# Shaping a nanobody against the MsrB domain of Helicobacter pylori

The target is the MsrB domain of Helicobacter pylori peptide methionine sulfoxide reductase MsrA/MsrB, an enzyme that repairs oxidized methionine. The site spans several strands and neighbouring loops, and the binder is a 116-residue nanobody (VHH).

Target sequence: DEVLKKKLTKLQYEVTQNKHTEKPFENEYYNKEEEGIYVDITTGEPLFSSADKYDSGCGWPSFSKPINKDVVKYEDDESLNRKRIEVLSRIGKAHLGHVFNDGPKELGGLRYCINSAALRFIPL

Starting nanobody: EVQLVESGGGLVQPGRSLTLSCAASGFISSIEYAGWYRQAPGKQRELVAAIAGGTIYYADSVKGRFTISRDNAKNSIYLQMNSLRPEDTALYYCAASEDPEGPKYWGQGTQVTVSS

Predicted complex (target, then binder):
Amino acid sequence: DEVLKKKLTKLQYEVTQNKHTEKPFENEYYNKEEEGIYVDITTGEPLFSSADKYDSGCGWPSFSKPINKDVVKYEDDESLNRKRIEVLSRIGKAHLGHVFNDGPKELGGLRYCINSAALRFIPL
Amino acid sequence: EVQLVESGGGLVQPGRSLTLSCAASGFISSIEYAGWYRQAPGKQRELVAAIAGGTIYYADSVKGRFTISRDNAKNSIYLQMNSLRPEDTALYYCAASEDPEGPKYWGQGTQVTVSS
Repeated sequence: DEVLKKKLTKLQYEVTQNKHTEKPFENEYYNKEEEGIYVDITTGEPLFSSADKYDSGCGWPSFSKPINKDVVKYEDDESLNRKRIEVLSRIGKAHLGHVFNDGPKELGGLRYCINSAALRFIPL
Repeated sequence: EVQLVESGGGLVQPGRSLTLSCAASGFISSIEYAGWYRQAPGKQRELVAAIAGGTIYYADSVKGRFTISRDNAKNSIYLQMNSLRPEDTALYYCAASEDPEGPKYWGQGTQVTVSS
């Protein structure tokens, strides 16, 4: 925890550790199209691939699936009087964002709406 | 269940204006995400404009020409389209949600055709 405060920006810390959500359309990766992987900013664990990234219009980077099904965990989230499914990283237990069932059917029907501040992009 | 119905599309000449409307029926407590998408024949659907929380977004191709708005008292979303060009020809869809994190409800679309 002390190590994380030294290594992370305030925004990265607040998003991953305190479940803050960054502003839509005003975050680093919402429209990024470069090939590569997105890793957990807190641990470096690979979480998402650019191959699974698509433009959902939600204002944050959106993925159809994680790079591997085992790298994320799920929690019920009833905050804000809405039922959502929180997505967390397996190793770092960092808050990443939420998953919704309104994604493209040909890609499995899921939309992982993930905060850019929880991720670091590593180019191919 | 919430249903969205678009209206206001049609055939117009280049340089003219249209206003698209999108009415939500059913129970929706407030529109926190409002979006307009378009899909031209043979192309992928693209986001044209959105309101999400306190942020308004426009695609570069429409900045300065299109204006999105919403009226929560009327459960309605609008797209004012000025200086229309042939490349704006598309089926336009509205999308909405009580959640600013992205669209949940979708309309069936209204056609806009810009032709000289």

Every structure and outcome here comes from computed predictions of the interface, with nothing measured. Numbering runs sequentially along each chain, without an antibody scheme. Each trial makes swaps in the parent, the best design so far, and residues belong to the binder unless marked as the target's.

## Trial 1: Glu101Tyr and Gly102Trp

Q: What do the aromatic swaps Glu101Tyr and Gly102Trp do in CDR3, the third binding loop?

A: The prediction is just as poor as for the starting design. Neither version is placed reliably on the target, so there are no contacts to compare. The start remains the parent.

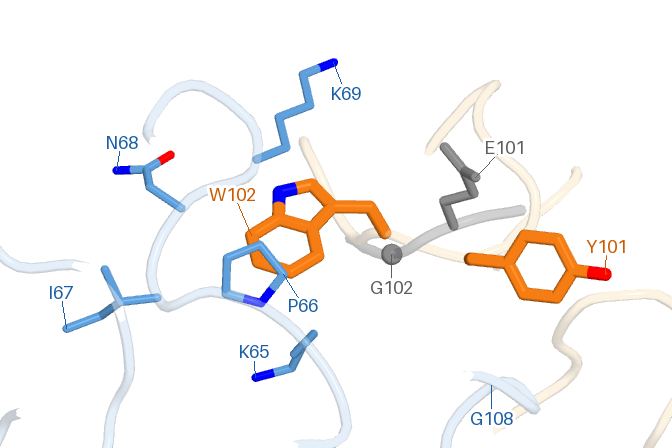
Glu101Tyr and Gly102Trp near target Lys65, Pro66 and Ile67, with the old binder laid onto the new pose, old side chains gray, new ones orange and target residues blue. In every panel, a dashed line is a polar contact in that particular model; a bond that most other predictions lack is treated as absent in the text.

## Trial 2: Tyr33Arg and Lys104Tyr

Q: How does the design fare with Tyr33Arg in CDR1 and Lys104Tyr in CDR3?

A: It is a far better predicted binder and becomes the parent. A credible pose appears, though the contacts do not explain why: Arg33 sits near the like charge of target Arg111, and Tyr104 has no consistent partner.

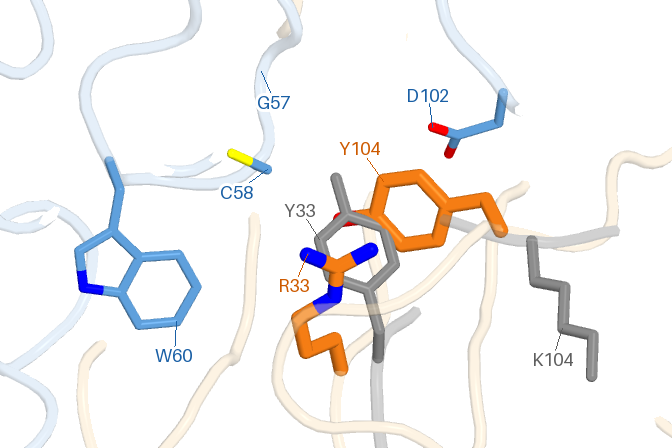
Tyr33Arg and Lys104Tyr with target Gly57, Cys58, Trp60 and Asp102.

## Trial 3: Ala50Phe and Ala52Glu

Q: What happens when Ala50Phe and Ala52Glu enlarge two small CDR2 side chains?

A: Predicted affinity is lower, and the parent stays. Phe50 rests against target Phe25 as alanine does, but Glu52 only grazes target Pro24, where Ala52 packs. The pose shifts, perhaps to accommodate the added bulk.

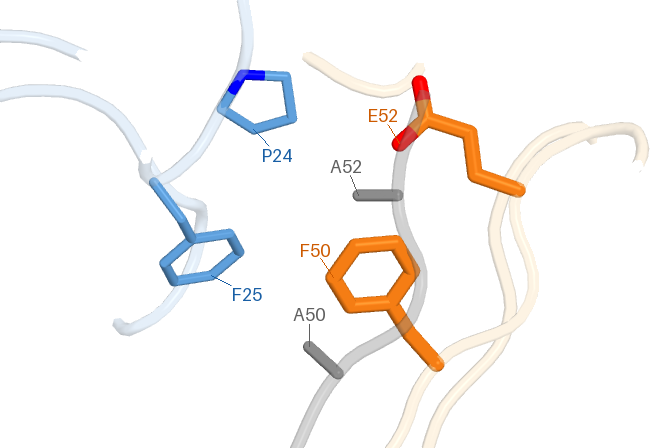
Ala50Phe and Ala52Glu beside target Pro24 and Phe25.

## Trial 4: Thr55Val and Pro103Val

Q: Where do Thr55Val in CDR2 and Pro103Val in CDR3 leave the design?

A: It comes out ahead in the prediction, and both swaps carry forward. Thr55 meets only target Glu26, whereas Val55 also reaches target Lys23 and Pro24. Trading a hydroxyl for a methyl may suit the carbon-rich parts of that loop. Val103 keeps proline's contacts with target Phe100 and Asp102, while Arg33 gains a hydrogen bond to the backbone of target Cys58. Either swap could be responsible.

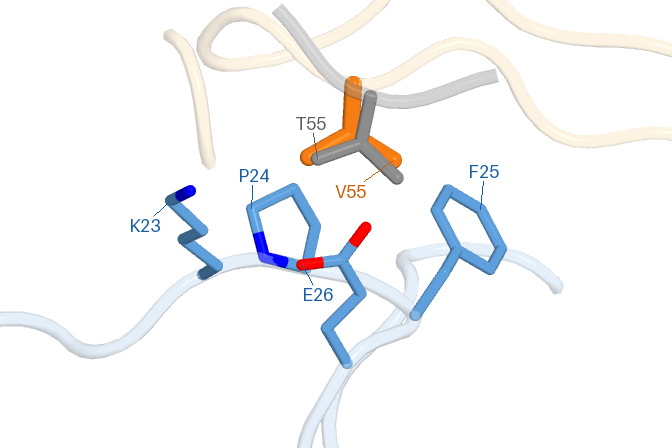
Thr55Val against the target loop from Lys23 to Glu26.

## Trial 5: Arg33Ile and Gly102Arg

Q: What if Arg33Ile and Gly102Arg move a positive charge from CDR1 to CDR3?

A: The result is a much poorer predicted binder and is set aside. No dependable pose remains. Isoleucine cannot reproduce arginine's side-chain hydrogen bond to target Cys58, and Arg102 would bring a like charge toward target Arg111, so both swaps are suspect.

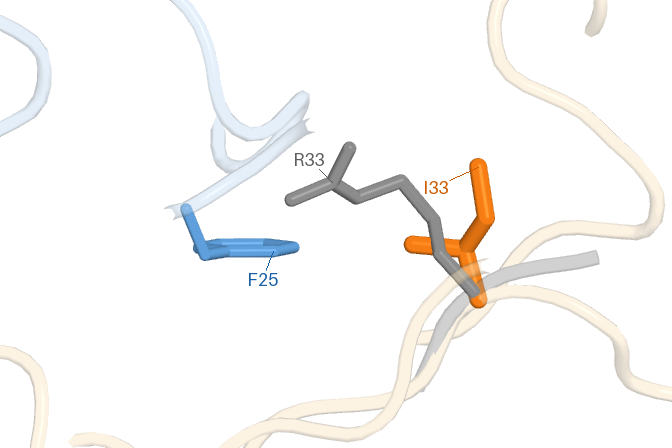
Arg33Ile with target Phe25, the old binder overlaid on the new pose.

## Trial 6: Val55Phe and Gly102Phe

Q: How do the rings introduced by Val55Phe and Gly102Phe affect the design?

A: It falls behind in the prediction, so the parent holds. Phe102 packs against target Phe100 and Asp102, which glycine hardly reaches. However, Phe55 lacks valine's contact with target Pro24, Ala50 leaves target Phe25, and framework Leu47 leaves target Gly57. Those losses may outweigh the added CDR3 packing.

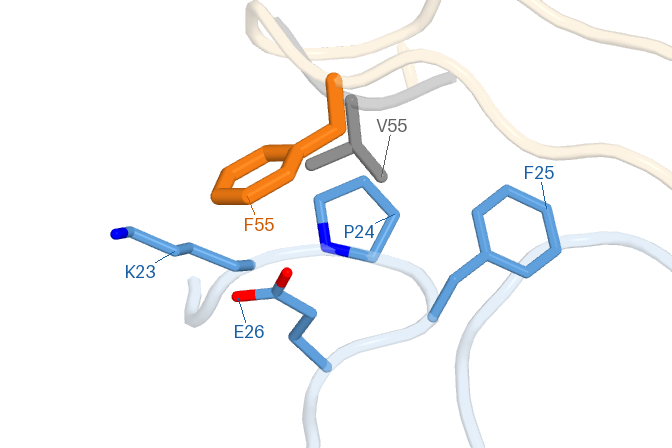
Val55Phe alongside target Lys23, Pro24, Phe25 and Glu26.

## Trial 7: Pro100Tyr and Val103Pro

Q: What comes of relocating a CDR3 proline through Pro100Tyr and Val103Pro?

A: This is a poorer predicted binder, and neither swap is kept. Tyr100 exchanges proline's contact with target Leu80 for target Thr21, Pro24 and Trp60, while position 103 keeps its partners. Despite new contacts elsewhere, Arg33 loses its hydrogen bond and packing with target Cys58, which may be the greater cost.

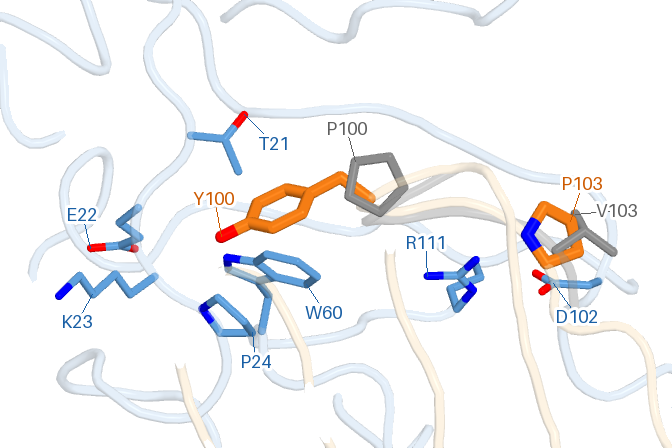
Pro100Tyr and Val103Pro with target Thr21, Pro24, Trp60 and Asp102.

## Trial 8: Ser29Asp and Glu101His

Q: What follows from Ser29Asp in CDR1 together with Glu101His in CDR3?

A: Predicted affinity is far lower, the pose becomes uncertain, and the parent stays. Ser29 has no regular partner, but Glu101 forms a salt bridge with target Arg84, hydrogen bonds to target His98 and lies against target Trp60 and Phe100. Its backbone also bonds to target Arg111. Histidine lacks the negative charge that suits this pocket, making it the likelier cause.

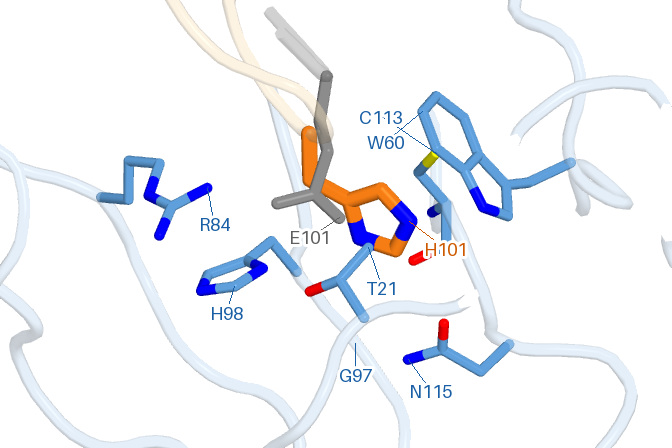
Glu101His among target Trp60, Arg84, His98 and Cys113.

## Trial 9: Arg33Tyr and Val55Ile

Q: What happens when Arg33Tyr restores the original tyrosine and Val55Ile adds a carbon?

A: The variant comes out behind in the prediction and is dropped. Ile55 keeps valine's partners, while Tyr33 bonds to the backbone of target Gly57 in place of target Cys58. In CDR3, Asp99 loses its salt bridge to target Arg84 and Glu101 its hydrogen bond to target His98, suggesting that the disturbance spreads across the interface.

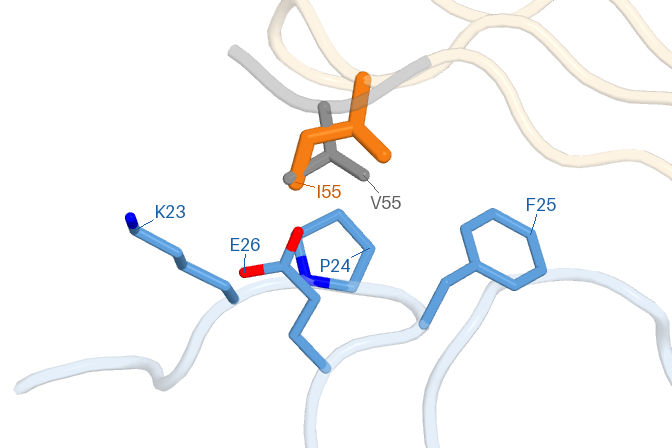
Val55Ile next to target Lys23, Pro24, Phe25 and Glu26.

## Trial 10: Ser29His and Gly102Ile

Q: How does the pairing of Ser29His and Gly102Ile perform?

A: Predicted affinity is much higher, making this the new parent. Ile102 packs against target Phe100 and Asp102, plausibly filling space that glycine leaves empty. Tyr104 and Tyr105 now engage target Arg82, and Asp99 replaces Pro100 against target Leu80. His29, like serine, makes no lasting contact, so the structure points toward isoleucine without isolating its effect.

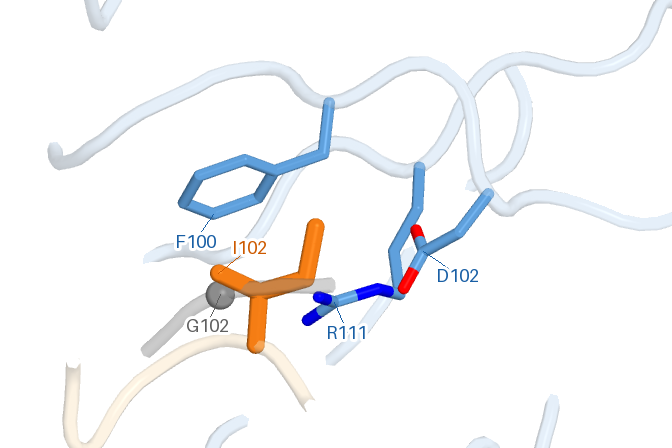
Gly102Ile with target Phe100, Asp102 and Arg111.

## Trial 11: Ile102Gly and Tyr104Arg

Q: What do Ile102Gly and Tyr104Arg do together in CDR3?

A: They give a far poorer predicted binder, and the parent is retained. Glycine gives up the packing against target Phe100 and Asp102. Arg104 puts a positive charge near target Arg82, where tyrosine rests in the parent, and Tyr105 loses its hydrogen bond there. The costs of the two swaps cannot be separated here.

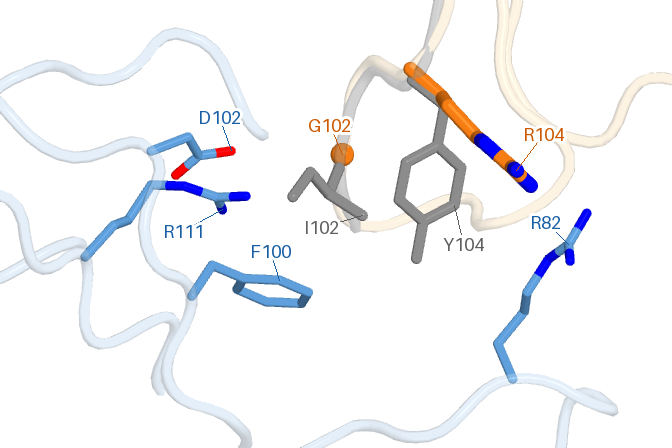
Ile102Gly and Tyr104Arg with target Arg82, Phe100, Asp102 and Arg111.

## Trial 12: Asp99Phe and Glu101His

Q: What if Asp99Phe and Glu101His replace two CDR3 acids with rings?

A: The design lands far behind in the prediction, without a trustworthy pose, and is discarded. In the parent, Asp99 and Glu101 each pair with target Arg84. Neither replacement offers a negative charge, which probably leaves that arginine without its partners.

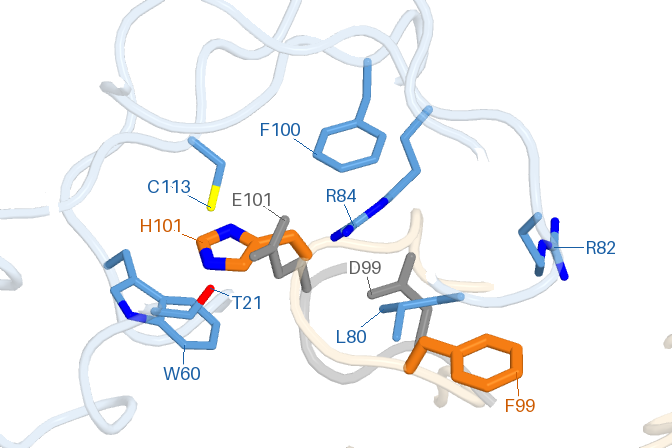
Asp99Phe and Glu101His near target Trp60, Leu80, Arg82 and Arg84.

## Trial 13: Arg33Tyr and Glu98Asp

Q: How does Arg33Tyr fare alongside Glu98Asp, which shortens a CDR3 acid?

A: Predicted affinity is much lower, so nothing carries forward. Asp98 preserves the salt bridge with target Arg82, but Tyr33 merely brushes target Gly57, whereas arginine bonds to the backbone of target Gly57 and Cys58. As in trial 9, Asp99 also loses its bridge to target Arg84, which casts suspicion on the shared Arg33Tyr swap.

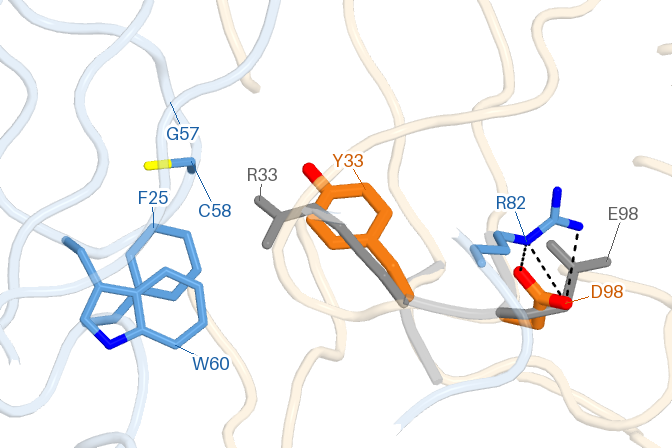
Arg33Tyr and Glu98Asp with target Gly57, Cys58 and Arg82.

## Trial 14: Pro100Val and Tyr104Arg

Q: What is the effect of combining Pro100Val with Tyr104Arg?

A: Predicted affinity is about the same, and the parent stays. Val100 packs against target Trp60, which proline only skims, while Arg104 makes no stable contact. Target Arg82 trades its salt bridge with Glu98 for bridges with Asp99 and Glu101. Tyr104 thus seems replaceable, at least when the loop can compensate.

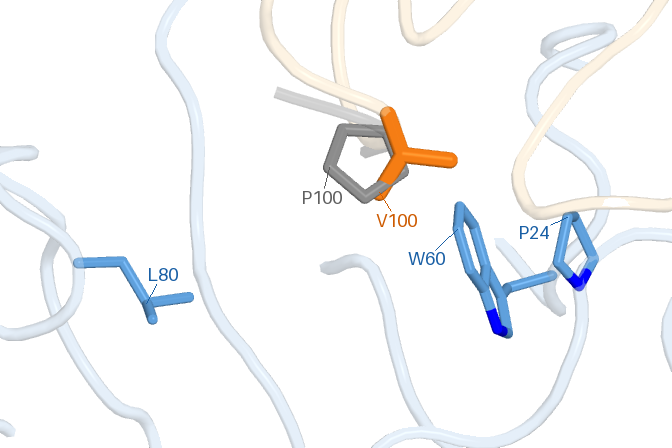
Pro100Val beside target Pro24, Trp60 and Leu80.

## Trial 15: Ala34Met and Ile102Gly

Q: Where does Ile102Gly lead when joined by Ala34Met in CDR1?

A: This variant is a much poorer predicted binder and is not kept. Position 34 makes no consistent target contact in either form, while Gly102 again loses the packing against target Phe100 and Asp102. Together with trials 10 and 11, this suggests that Ile102 matters, although methionine could also disturb the nanobody internally.

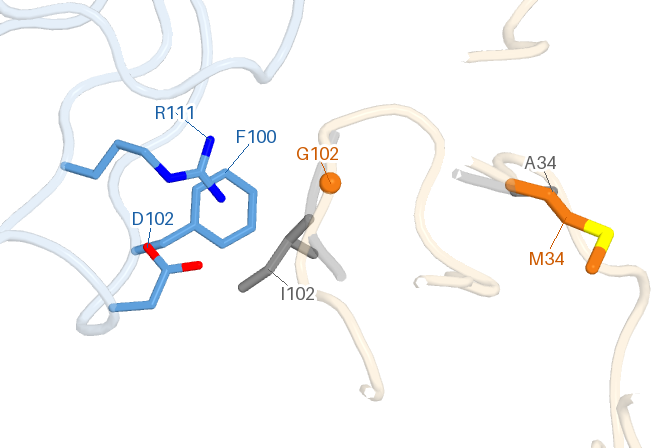
Ile102Gly and Ala34Met with target Phe100, Asp102 and Arg111.

## Trial 16: Val55His and Glu101Tyr

Q: How does the design respond to Val55His and Glu101Tyr?

A: Predicted affinity drops sharply, no convincing pose remains, and the parent holds. Tyrosine cannot supply glutamate's salt bridge to target Arg84, and histidine puts a polar ring where valine meets target Lys23, Pro24 and Glu26. Either change could unseat the binder.

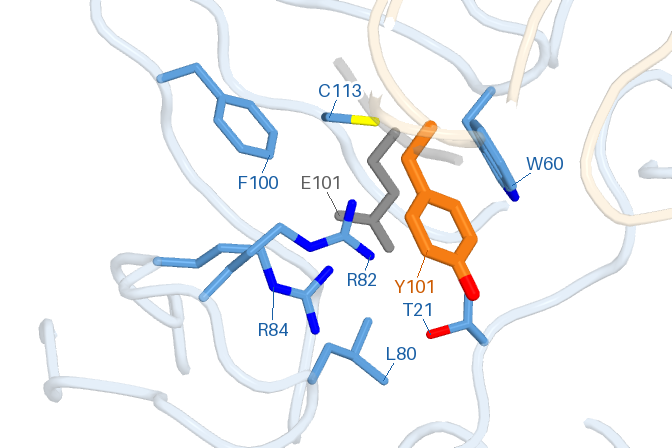
Glu101Tyr among target Trp60, Arg84, Phe100 and Cys113.

## Trial 17: Arg33Ile and Tyr57Val

Q: What do the branched side chains of Arg33Ile in CDR1 and Tyr57Val in CDR2 bring?

A: They put the design far behind in the prediction, and both are dropped. Its placement is unreliable, as with Arg33Ile in trial 5. Isoleucine's side chain cannot hydrogen bond to target Gly57 and Cys58, and valine may be too short to replace Tyr57 against target Phe25.

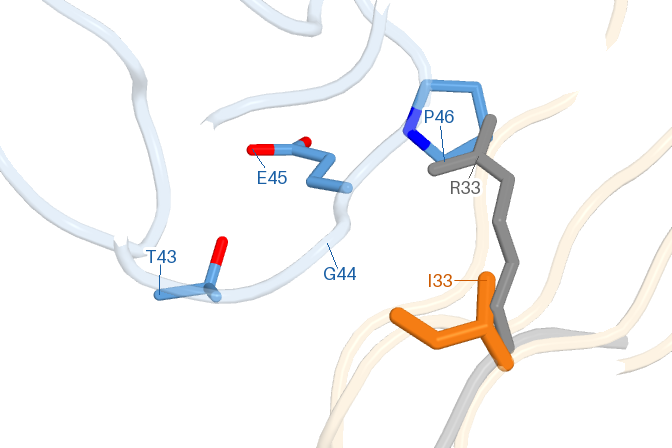
Arg33Ile with target Thr43, Gly44, Glu45 and Pro46, the old binder overlaid on the new pose.

## Trial 18: Asp99Trp and Tyr105Gln

Q: What happens with Asp99Trp and Tyr105Gln in CDR3?

A: A far poorer predicted binder results, with no well-defined pose, so the parent stands. Tryptophan removes the charge that pairs with target Arg84 and may crowd target Leu80. Glutamine can form hydrogen bonds, but might not reach target Arg82 as Tyr105 does.

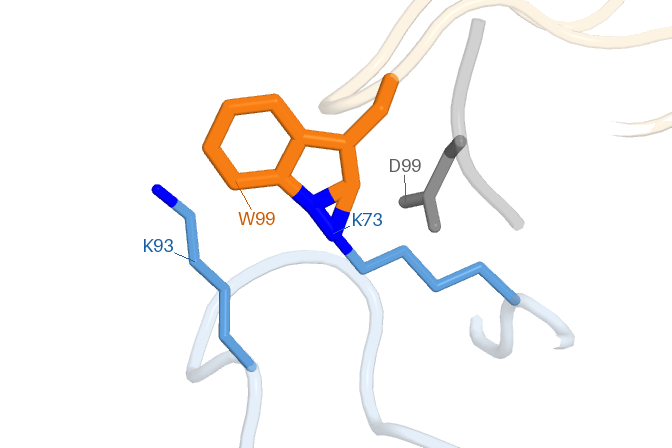
Asp99Trp with target Lys73 and Lys93, the old binder overlaid on the new pose.

## Trial 19: Ala52Ile and Glu98Tyr

Q: How do Ala52Ile in CDR2 and Glu98Tyr in CDR3 compare with the parent?

A: Predicted affinity is lower, and neither swap is adopted. Ile52 packs against target Pro24 and Phe25, where alanine offers little. Tyr98 still meets target Arg82 through packing and a backbone hydrogen bond, but the salt bridge is gone, as is Tyr104's contact there. The new packing apparently does not repay these losses.

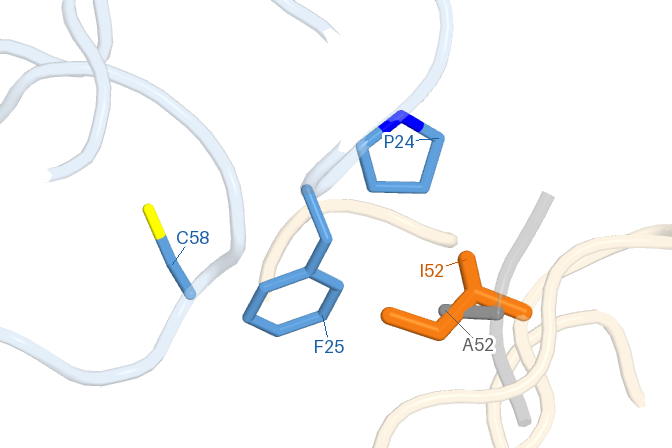
Ala52Ile beside target Pro24, Phe25 and Cys58.

## What this target wants from a binder

The best design overall comes from trial 10 and carries Ser29His, Tyr33Arg, Thr55Val, Gly102Ile, Pro103Val and Lys104Tyr. It is a far better predicted binder than the start, with a moderately confident modelled interface.

Final nanobody: EVQLVESGGGLVQPGRSLTLSCAASGFIHSIERAGWYRQAPGKQRELVAAIAGGVIYYADSVKGRFTISRDNAKNSIYLQMNSLRPEDTALYYCAASEDPEIVYYWGQGTQVTVSS

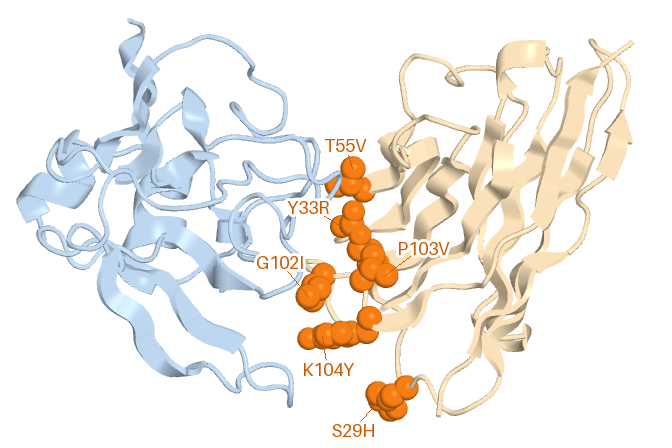
The final complex, with the target pale blue, the binder pale orange and side chains that differ from the start as orange spheres.

The predictions favor an acidic CDR3 facing the target's arginines. Glu98 pairs with target Arg82, while Asp99 and Glu101 pair with target Arg84, and Glu101 also reaches target His98, Trp60 and Phe100. Next to these acids, they favor a branched hydrophobic residue, Ile102, against target Phe100 and Asp102. Tyr104 and Tyr105 add contacts with target Arg82, though Tyr104 appears less essential.

Outside CDR3, the preference is for a long hydrogen bond donor, Arg33, at the backbone of target Gly57 and Cys58, and a compact nonpolar Val55 against target Lys23, Pro24 and Glu26. Leu47 and Tyr57 cover target Phe25.

Because the swaps come in pairs, lessons about single positions remain inferences. With that caution, the predictions argue against removing the CDR3 acids, replacing Arg33 with isoleucine or tyrosine, returning binder position 102 to glycine, or adding bulk at binder positions 50, 52 and 55.